Mutations in a minibinder against minor tail protein Z

The surface that the binder covered on minor tail protein Z (GPZ), from Rhizobiaceae, combined the exposed edge of a strand with a largely hydrophobic patch on the neighboring helices. The 64-residue minibinder laid its first strand along that edge and rested nonpolar side chains on the patch. All structures and binding outcomes here were computed, and none was measured.

Target sequence: MRVEIVSKDNVLSRFANQIGAVGEEKGRKALARAVNRVTTTVEGRVVRAIGKQSSIPTKIIRTQIRKKLAAHKGGGAIEGHVIASGSPLPLKVFNPKQFSWGVRAKVWGQMQRYPSHFMHGGRWNSGKLIAGGHVFVRTTANRLPIEKQFGPSVPEEMVRDEAARVFHHTVQTMLPKRVAHELSRLLP

Starting binder: MEKERKEKKKGKGKKKYEIRFKVEVKKPFAKKFLYLLKNGGSISPKEIIKFLIEILEQIQIKIE

Structure prediction before any mutation:
């Protein structure tokens, strides 16, 4: 059975005639709902992917990532954003352990070995742990200078590897479905 | 590229990256829907589905 519209008293035609300016607003609101649902799901999936691929503790990732939801006003494209801000994280945050040969920590999803690195001061740094347990290395044969060592950053990881792939995949698979769902609710 | 990523990094300045996706519908999608309703003496379910497909085809995904 097809839907038929009889010419002069067509219920769908009257609904469509009122959709002019109001339909643009309702359509944009529906699109924003779809985008925002996807943005929330994507943010969660990206956070988890960054944790797995980088070994950054999830608590840190969550302090450096936020979502920005779409607004329906303004007339332009309706956008969802995931924003990451941060510096390369010091190796300290990866639970490093010192051994006689150096330091070991899980970074970028793999147990990394850092020969000749240290977390404890000897005569040079008479106070046990240096700066609360940061990882250092000497760049010369001299005892000074020492250089604090860093690993991944949340922003750079967000645009790489599984995090980037899960963003693309989730948007590409979920967004059309959510848009179709939200727009179908506006039609008879 | 990936080789450089796995190496230790010296402290660099703070970075801010933003990834986004967008939906853009060419105007006037409401006007096109109104045109189909006004100019058809009847609108079949097939035509309604075709209109929804056309709207969905205007979805543009950009990741930046």
């Amino acid at each position: 059975m097809r839907v038929e519209i009889v010419s002069k008293d067509n219920v769908l035609s009257r609904f469509a005639n009122q959709i002019g300016a109001v339909g643009e607003e309702k359509g944009r609101k529906a699109l924003a709902r779809a985008v925002n649902r996807v943005t929330t799901t994507v943010e969660g999936r990206v956070v988890r992917a960054i944790g797995k691929q980088s070994s950054i503790p999830t608590k840190i990732i969550r302090t450096q990532i936020r979502k920005k939801l779409a607004a329906h006003k303004g007339g332009g494209a309706i956008e969802g954003h995931v924003i990451a801000s941060g510096s390369p994280l010091p190796l300290k945050v990866f639970n490093p352990k010192q051994f006689s040969w150096g330091v070991r920590a899980k970074v970028w999803g793999q147990m990394q070995r850092y020969p000749s690195h240290f977390m404890h001061g000897g005569r040079w740094n008479s106070g046990k742990l240096i700066a609360g347990g940061h990882v250092f290395v000497r760049t010369t044969a001299n005892r000074l200078p020492i250089e604090k060592q860093f690993g991944p950053s949340v922003p750079e990881e967000m645009v790489r590897d599984e995090a980037a792939r899960v963003f693309h995949h989730t948007v590409q698979t979920m967004l059309p479905k959510r848009v179709a769902h939200e727009l179908s609710r506006l039609l008879p | 590229m990936e080789k450089e990523r796995k190496e230790k990094k010296k402290g660099k300045g703070k970075k801010k990256y933003e990834i986004r996706f967008k939906v853009e519908v060419k105007k006037p999608f409401a006007k096109k829907f109104l045109y189909l309703l006004k100019n058809g003496g009847s609108i079949s379910p097939k035509e309604i589905i075709k209109f929804l497909i056309e709207i969905l085809e205007q979805i543009q995904i950009k990741i930046e």

At the start, binder K15, Y17, I19, F21 and V23 made backbone hydrogen bonds to target G86, A84, V82, G80 and I78, respectively. A charged binder loop preceded this strand, and two helices and a second strand followed it.

Design 1. In silico, V25L left affinity for the target about the same as that of the starting binder. Valine, in the first strand, had grazed target L31, and the longer leucine only brushed target E24, R28 and L31. The pose shifted without a net benefit, and the mutation was dropped.

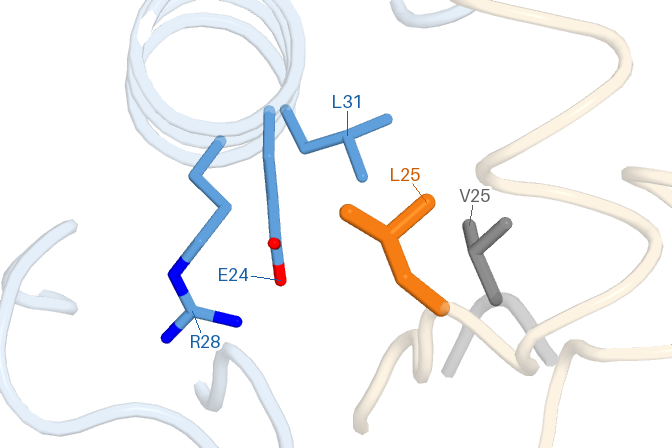
V25L beside target E24, R28 and L31, with the old side chain gray, the new one orange and target residues blue. Each close-up shows one of several predicted models, with close polar atoms joined by dashes; the text counts only contacts that most of the models share.

Design 2. The F21S and L37V pair was predicted to reduce affinity. Binder F21 had packed against target V35, V38, T39, G80, F167, V171 and L175, whereas L37, in the first helix, had only skimmed target L12. The variant could not be placed reliably. Putting a small polar serine in that hydrophobic pocket was the likelier cause, though neither mutation was tested alone.

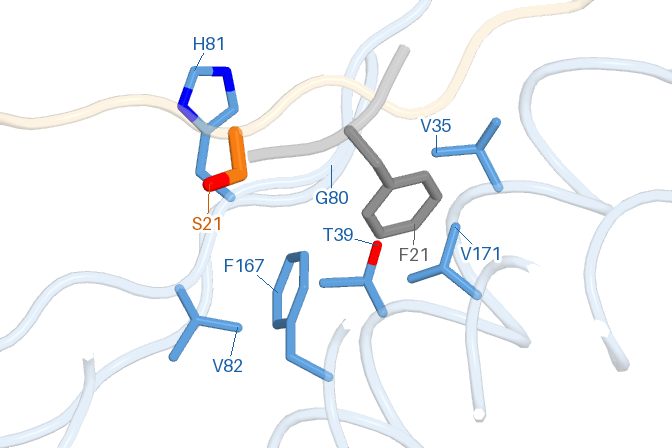
F21S laid onto the earlier pose, with target V35, T39, G80, H81, V82, F167 and V171.

Design 3. With K15F, modelled binding stayed where it was. This first-strand position kept its backbone hydrogen bond to target G86 but exchanged a salt bridge with target E156 for ring packing against P88, P155 and E156. The trade appeared even, and the starting binder remained the best design so far.

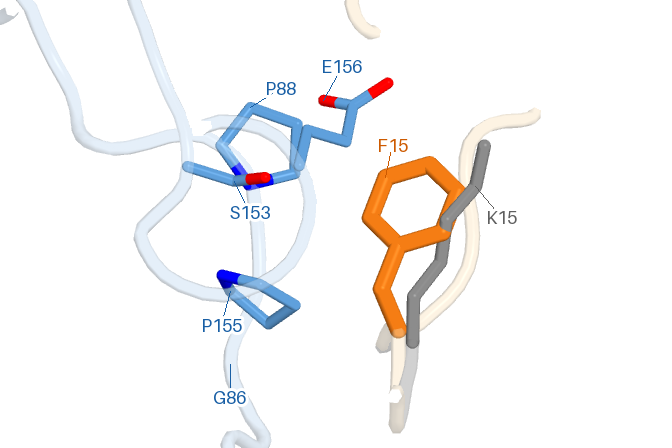
K15F with target G86, P88, S153, P155 and E156.

Design 4. G13N made little difference to computed affinity and was not kept. The loop glycine had lightly touched target S87 and P88, and asparagine added only a glancing contact with target G86. Binder K9 lost its backbone hydrogen bond to target F150 at no evident cost.

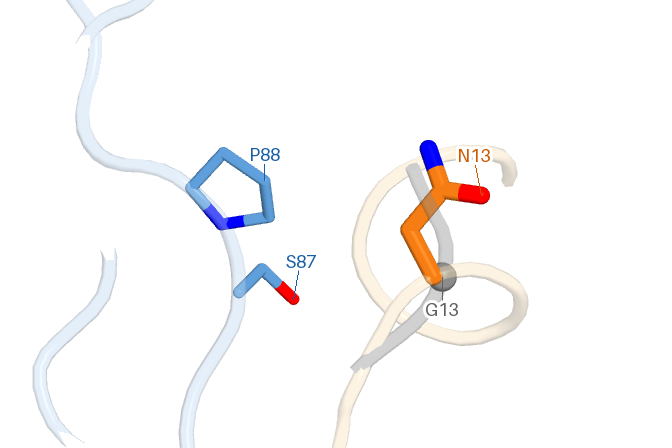
G13N near target S87 and P88.

Design 5. L34G was predicted to enhance affinity, and it became the best design so far. Leucine, in the first helix, had packed against target I19, while glycine just grazed target I19 and G23. The pose shifted, bringing binder F29 onto target L31 and L183 and binder A30 onto target G20, although binder K8, K9 and L56 lost contacts. Removing the side chain probably let the helix settle more closely against the target.

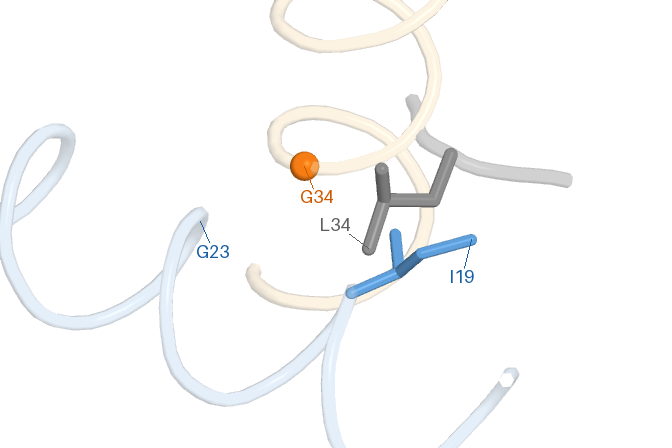
L34G with target I19 and G23, the old binder laid onto the new pose.

Design 6. When it came to V25L on the L34G background, predicted binding held steady. Where valine had brushed target L31, leucine now packed against target G27. Binder L37, L52 and L56 gained contacts, but binder V23 lost its hold on target V35 and L175. The changes may have cancelled, and valine stayed.

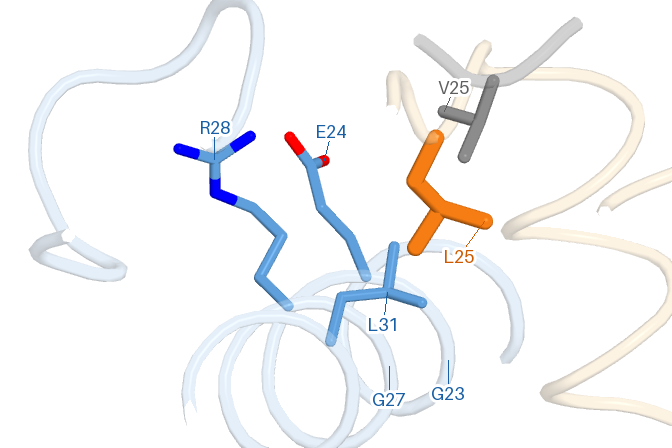
V25L with target G23, E24, G27, R28 and L31.

Design 7. In silico, K8E did not appreciably alter affinity and was set aside. The loop lysine had no stable contact, whereas glutamate packed against target P88, F150 and G151 and made a backbone hydrogen bond to F150. It also brought negative charge near target E156, which lost its salt bridge to binder K15, perhaps offsetting the gains.

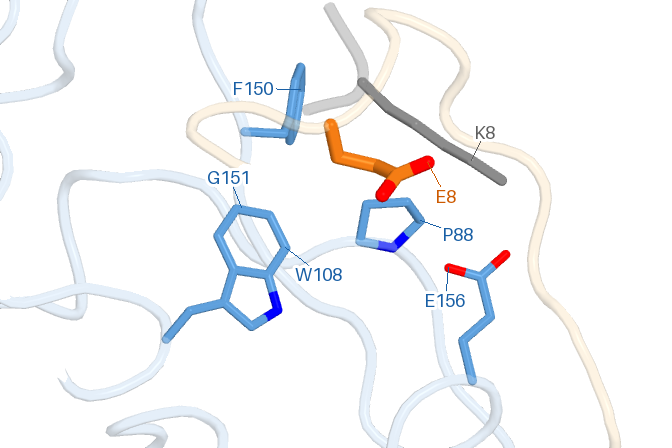
K8E with target P88, W108, F150, G151 and E156.

Design 8. Together, G13T and L52F greatly enhanced predicted affinity, and both were carried forward with L34G. Threonine, like glycine, only skimmed target G86, S87 and P88. In the second helix, leucine had packed against target L183 alone, while phenylalanine spread across target A180, L183, S184 and L187. Binder I59 also reached target V179, though binder F29 left target L31. Broader coverage of this mostly nonpolar helix face was the plausible source of the gain, but no variant separated the two mutations.

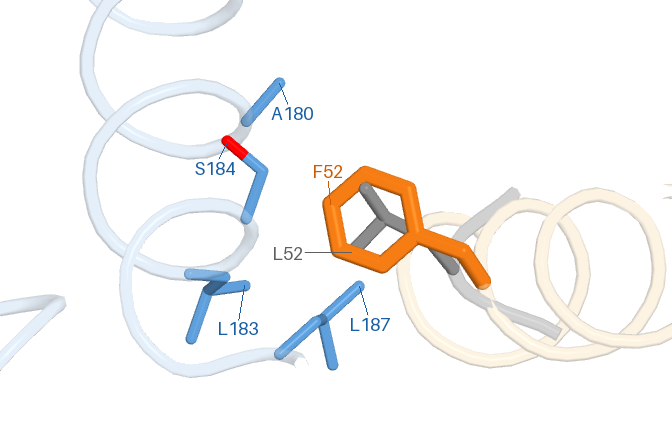
L52F with target A180, L183, S184 and L187.

Design 9. With F33G and L36T, modelled binding got far worse than in design 8, the best design so far. In the first helix, F33 had bridged target G23, K26 and G27 on one side and L183 and L186 on the other, and L36 had packed against target L187. No dependable pose emerged. Both mutations removed hydrophobic bulk, so either could have contributed.

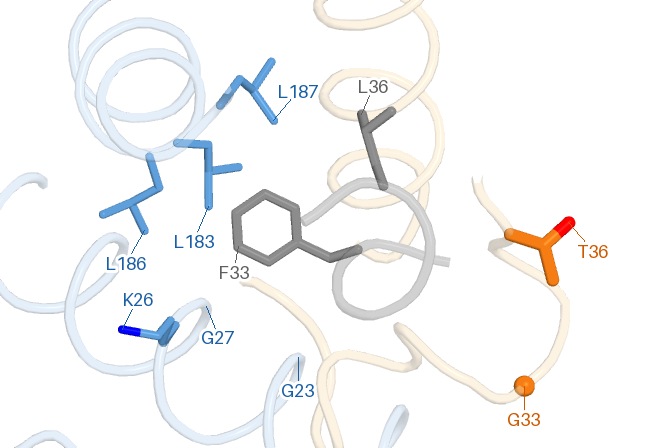
F33G and L36T laid onto the earlier pose, with target G23, K26, G27, L183, L186 and L187.

Design 10. R20S with A30P sharply lowered computed affinity. Serine kept the first-strand contact that arginine had made with target H81, but proline lost alanine's packing against target G20 and E24. Binder F29 and F33 both came off target L183. Proline lacks an amide hydrogen and may have distorted the first helix, although a role for R20S could not be excluded.

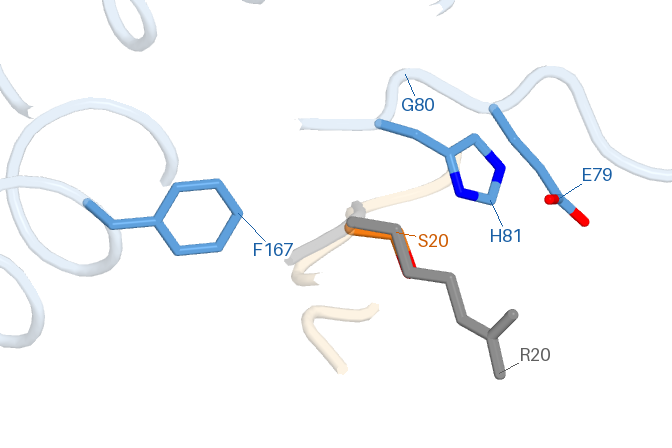
R20S with target E79, G80, H81 and F167.

Design 11. The E18K and L36V variant was predicted to be strongly affinity-reducing, and it yielded no reliable pose. Binder E18, in the first strand, had hydrogen-bonded to target H81 and packed against H81 and I83. Lysine reversed its charge beside binder K16 and R20, while the shorter, branched valine was less suited to a helix and may not have reached target L187. Their separate effects remained unknown.

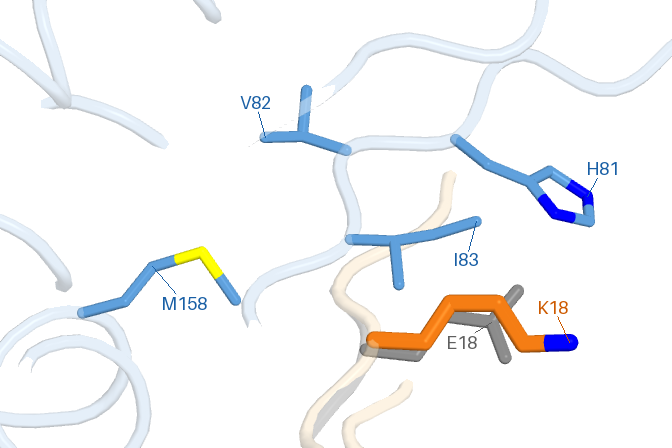
E18K with target H81, V82, I83 and M158.

Design 12. As for M1Q and K8R, predicted binding got worse. Neither position in the binder's opening loop held a lasting contact with the target before or after, so the contacts did not explain the decline.

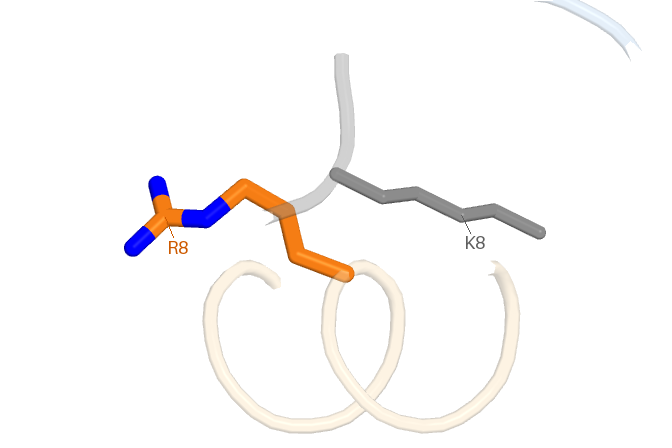
K8R, with the old binder laid onto the new pose and no target residue close enough to draw.

Design 13. In silico, F29L lowered affinity by a large margin. The first-helix phenylalanine had packed against target G27 and L183, whereas leucine made only a backbone hydrogen bond to target E24. Binder A30 lost its packing on target E24, and binder L37 left target K26 and L186. Hydrophobicity alone seemed insufficient here, with the ring's size and flat face probably helping to seat the helix.

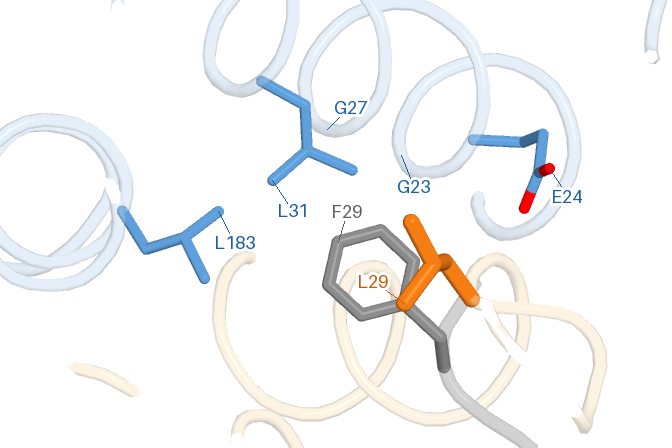
F29L with target G23, E24, G27, L31 and L183.

Design 14. R5F with G40I was about affinity-neutral in the prediction, and neither was kept. The loop arginine had packed against target W108 and formed salt bridges with target E157 and D161, close to the like-charged R160. Phenylalanine lay against target I130 and A131 instead. In the first helix, isoleucine turned glycine's faint touch on target P188 into packing. The salt bridges were apparently dispensable, at least in this combination.

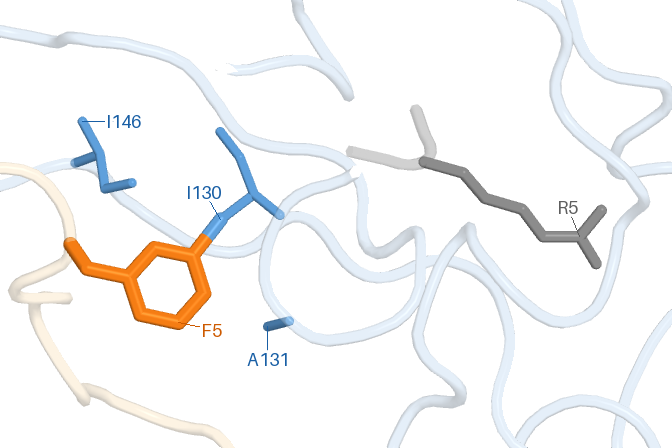
R5F with target I130, A131 and I146, the old binder laid onto the new pose.

Design 15. With Y35R, computed binding became much weaker. Tyrosine, in the first helix, had only grazed target I19, and arginine found no stable partner. Yet binder F29 lost target G27 and L183, and binder A30 lost target G20. The effect was probably indirect, with tyrosine helping to hold the helix in position.

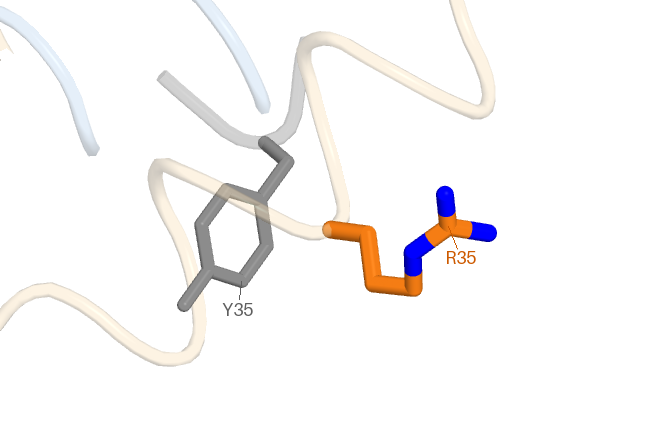
Y35R, with the old binder laid onto the new pose and no target residue close enough to draw.

Design 16. K22I left modelled affinity essentially unchanged and was not adopted. The first-strand lysine had packed against target A77 and E79, and isoleucine kept only E79. Binder R20 gained a salt bridge to target E79, perhaps making up for packing lost by binder I19, E24 and I63.

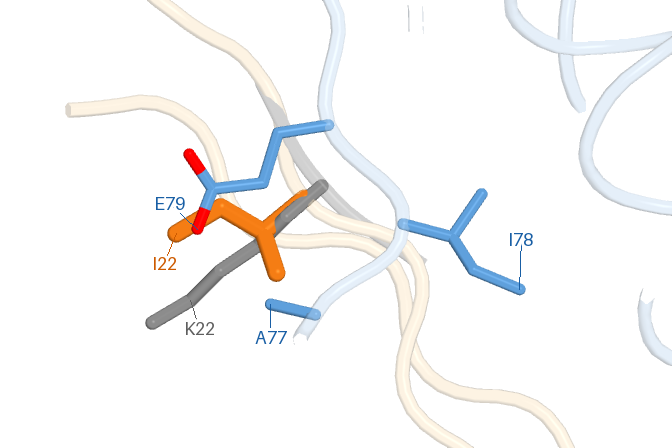
K22I with target A77, I78 and E79.

Design 17. F33Y was predicted to reduce affinity severely, leaving no trustworthy pose. Phenylalanine had fitted among target G23, K26, G27, L183 and L186, and tyrosine added only a hydroxyl. That group may have been too bulky or too polar for the site. Along with the loss in design 9, which included F33G, this suggested a pocket closely matched to phenylalanine.

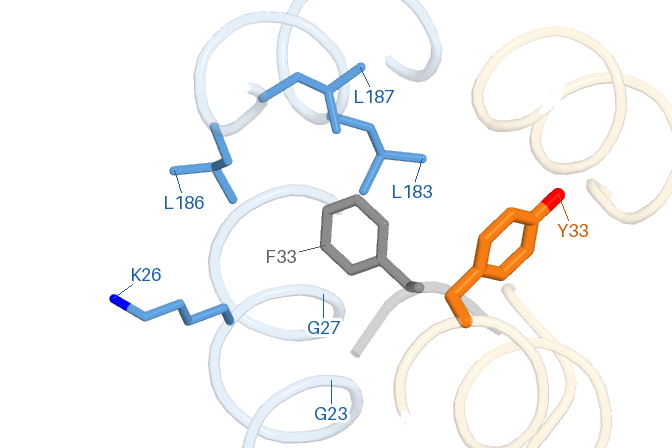
F33Y laid onto the earlier pose, with target G23, K26, G27, L183, L186 and L187.

The best design overall was design 8, which carried G13T, L34G and L52F. It was predicted to bind far better than the starting binder, with a confidently modelled interface.

Final binder: MEKERKEKKKGKTKKKYEIRFKVEVKKPFAKKFGYLLKNGGSISPKEIIKFFIEILEQIQIKIE

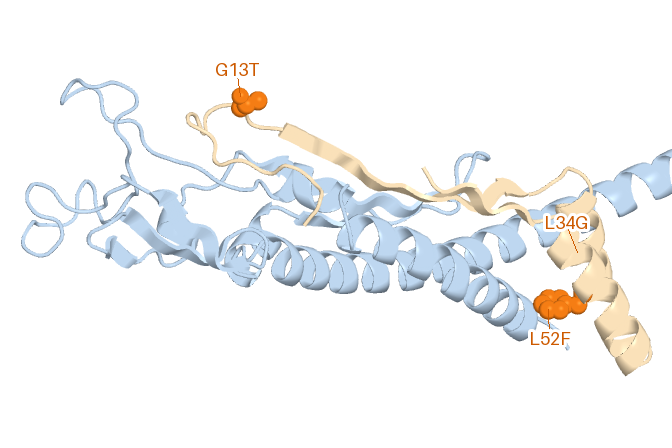
The final complex, with the target pale blue, the binder pale orange and the side chains that differed from the start as orange spheres.

The predictions favored a binder that paired its strand with target I78 to G86 and covered the adjoining helices with nonpolar side chains. Binder F21 filled the pocket around target V35, F167 and L175, flanked by binder I19 and V23. In the first helix, they favored phenylalanine at 29 and 33 against target G27 and L183, glycine over leucine at 34, and tyrosine over arginine at 35. Evidence from paired mutations also supported a large aromatic at binder 52 against target A180 to L187, along with keeping binder E18, A30 and L36.

Binder positions 15, 22 and 25 tolerated the hydrophobic replacements tried, and new contacts from the opening loop brought no clear predicted gain. The changes to avoid, on these predictions, were shrinking the interface phenylalanines, adding a hydroxyl at 33, placing arginine at 35 and, less certainly, putting proline in the first helix or reversing the charge at 18.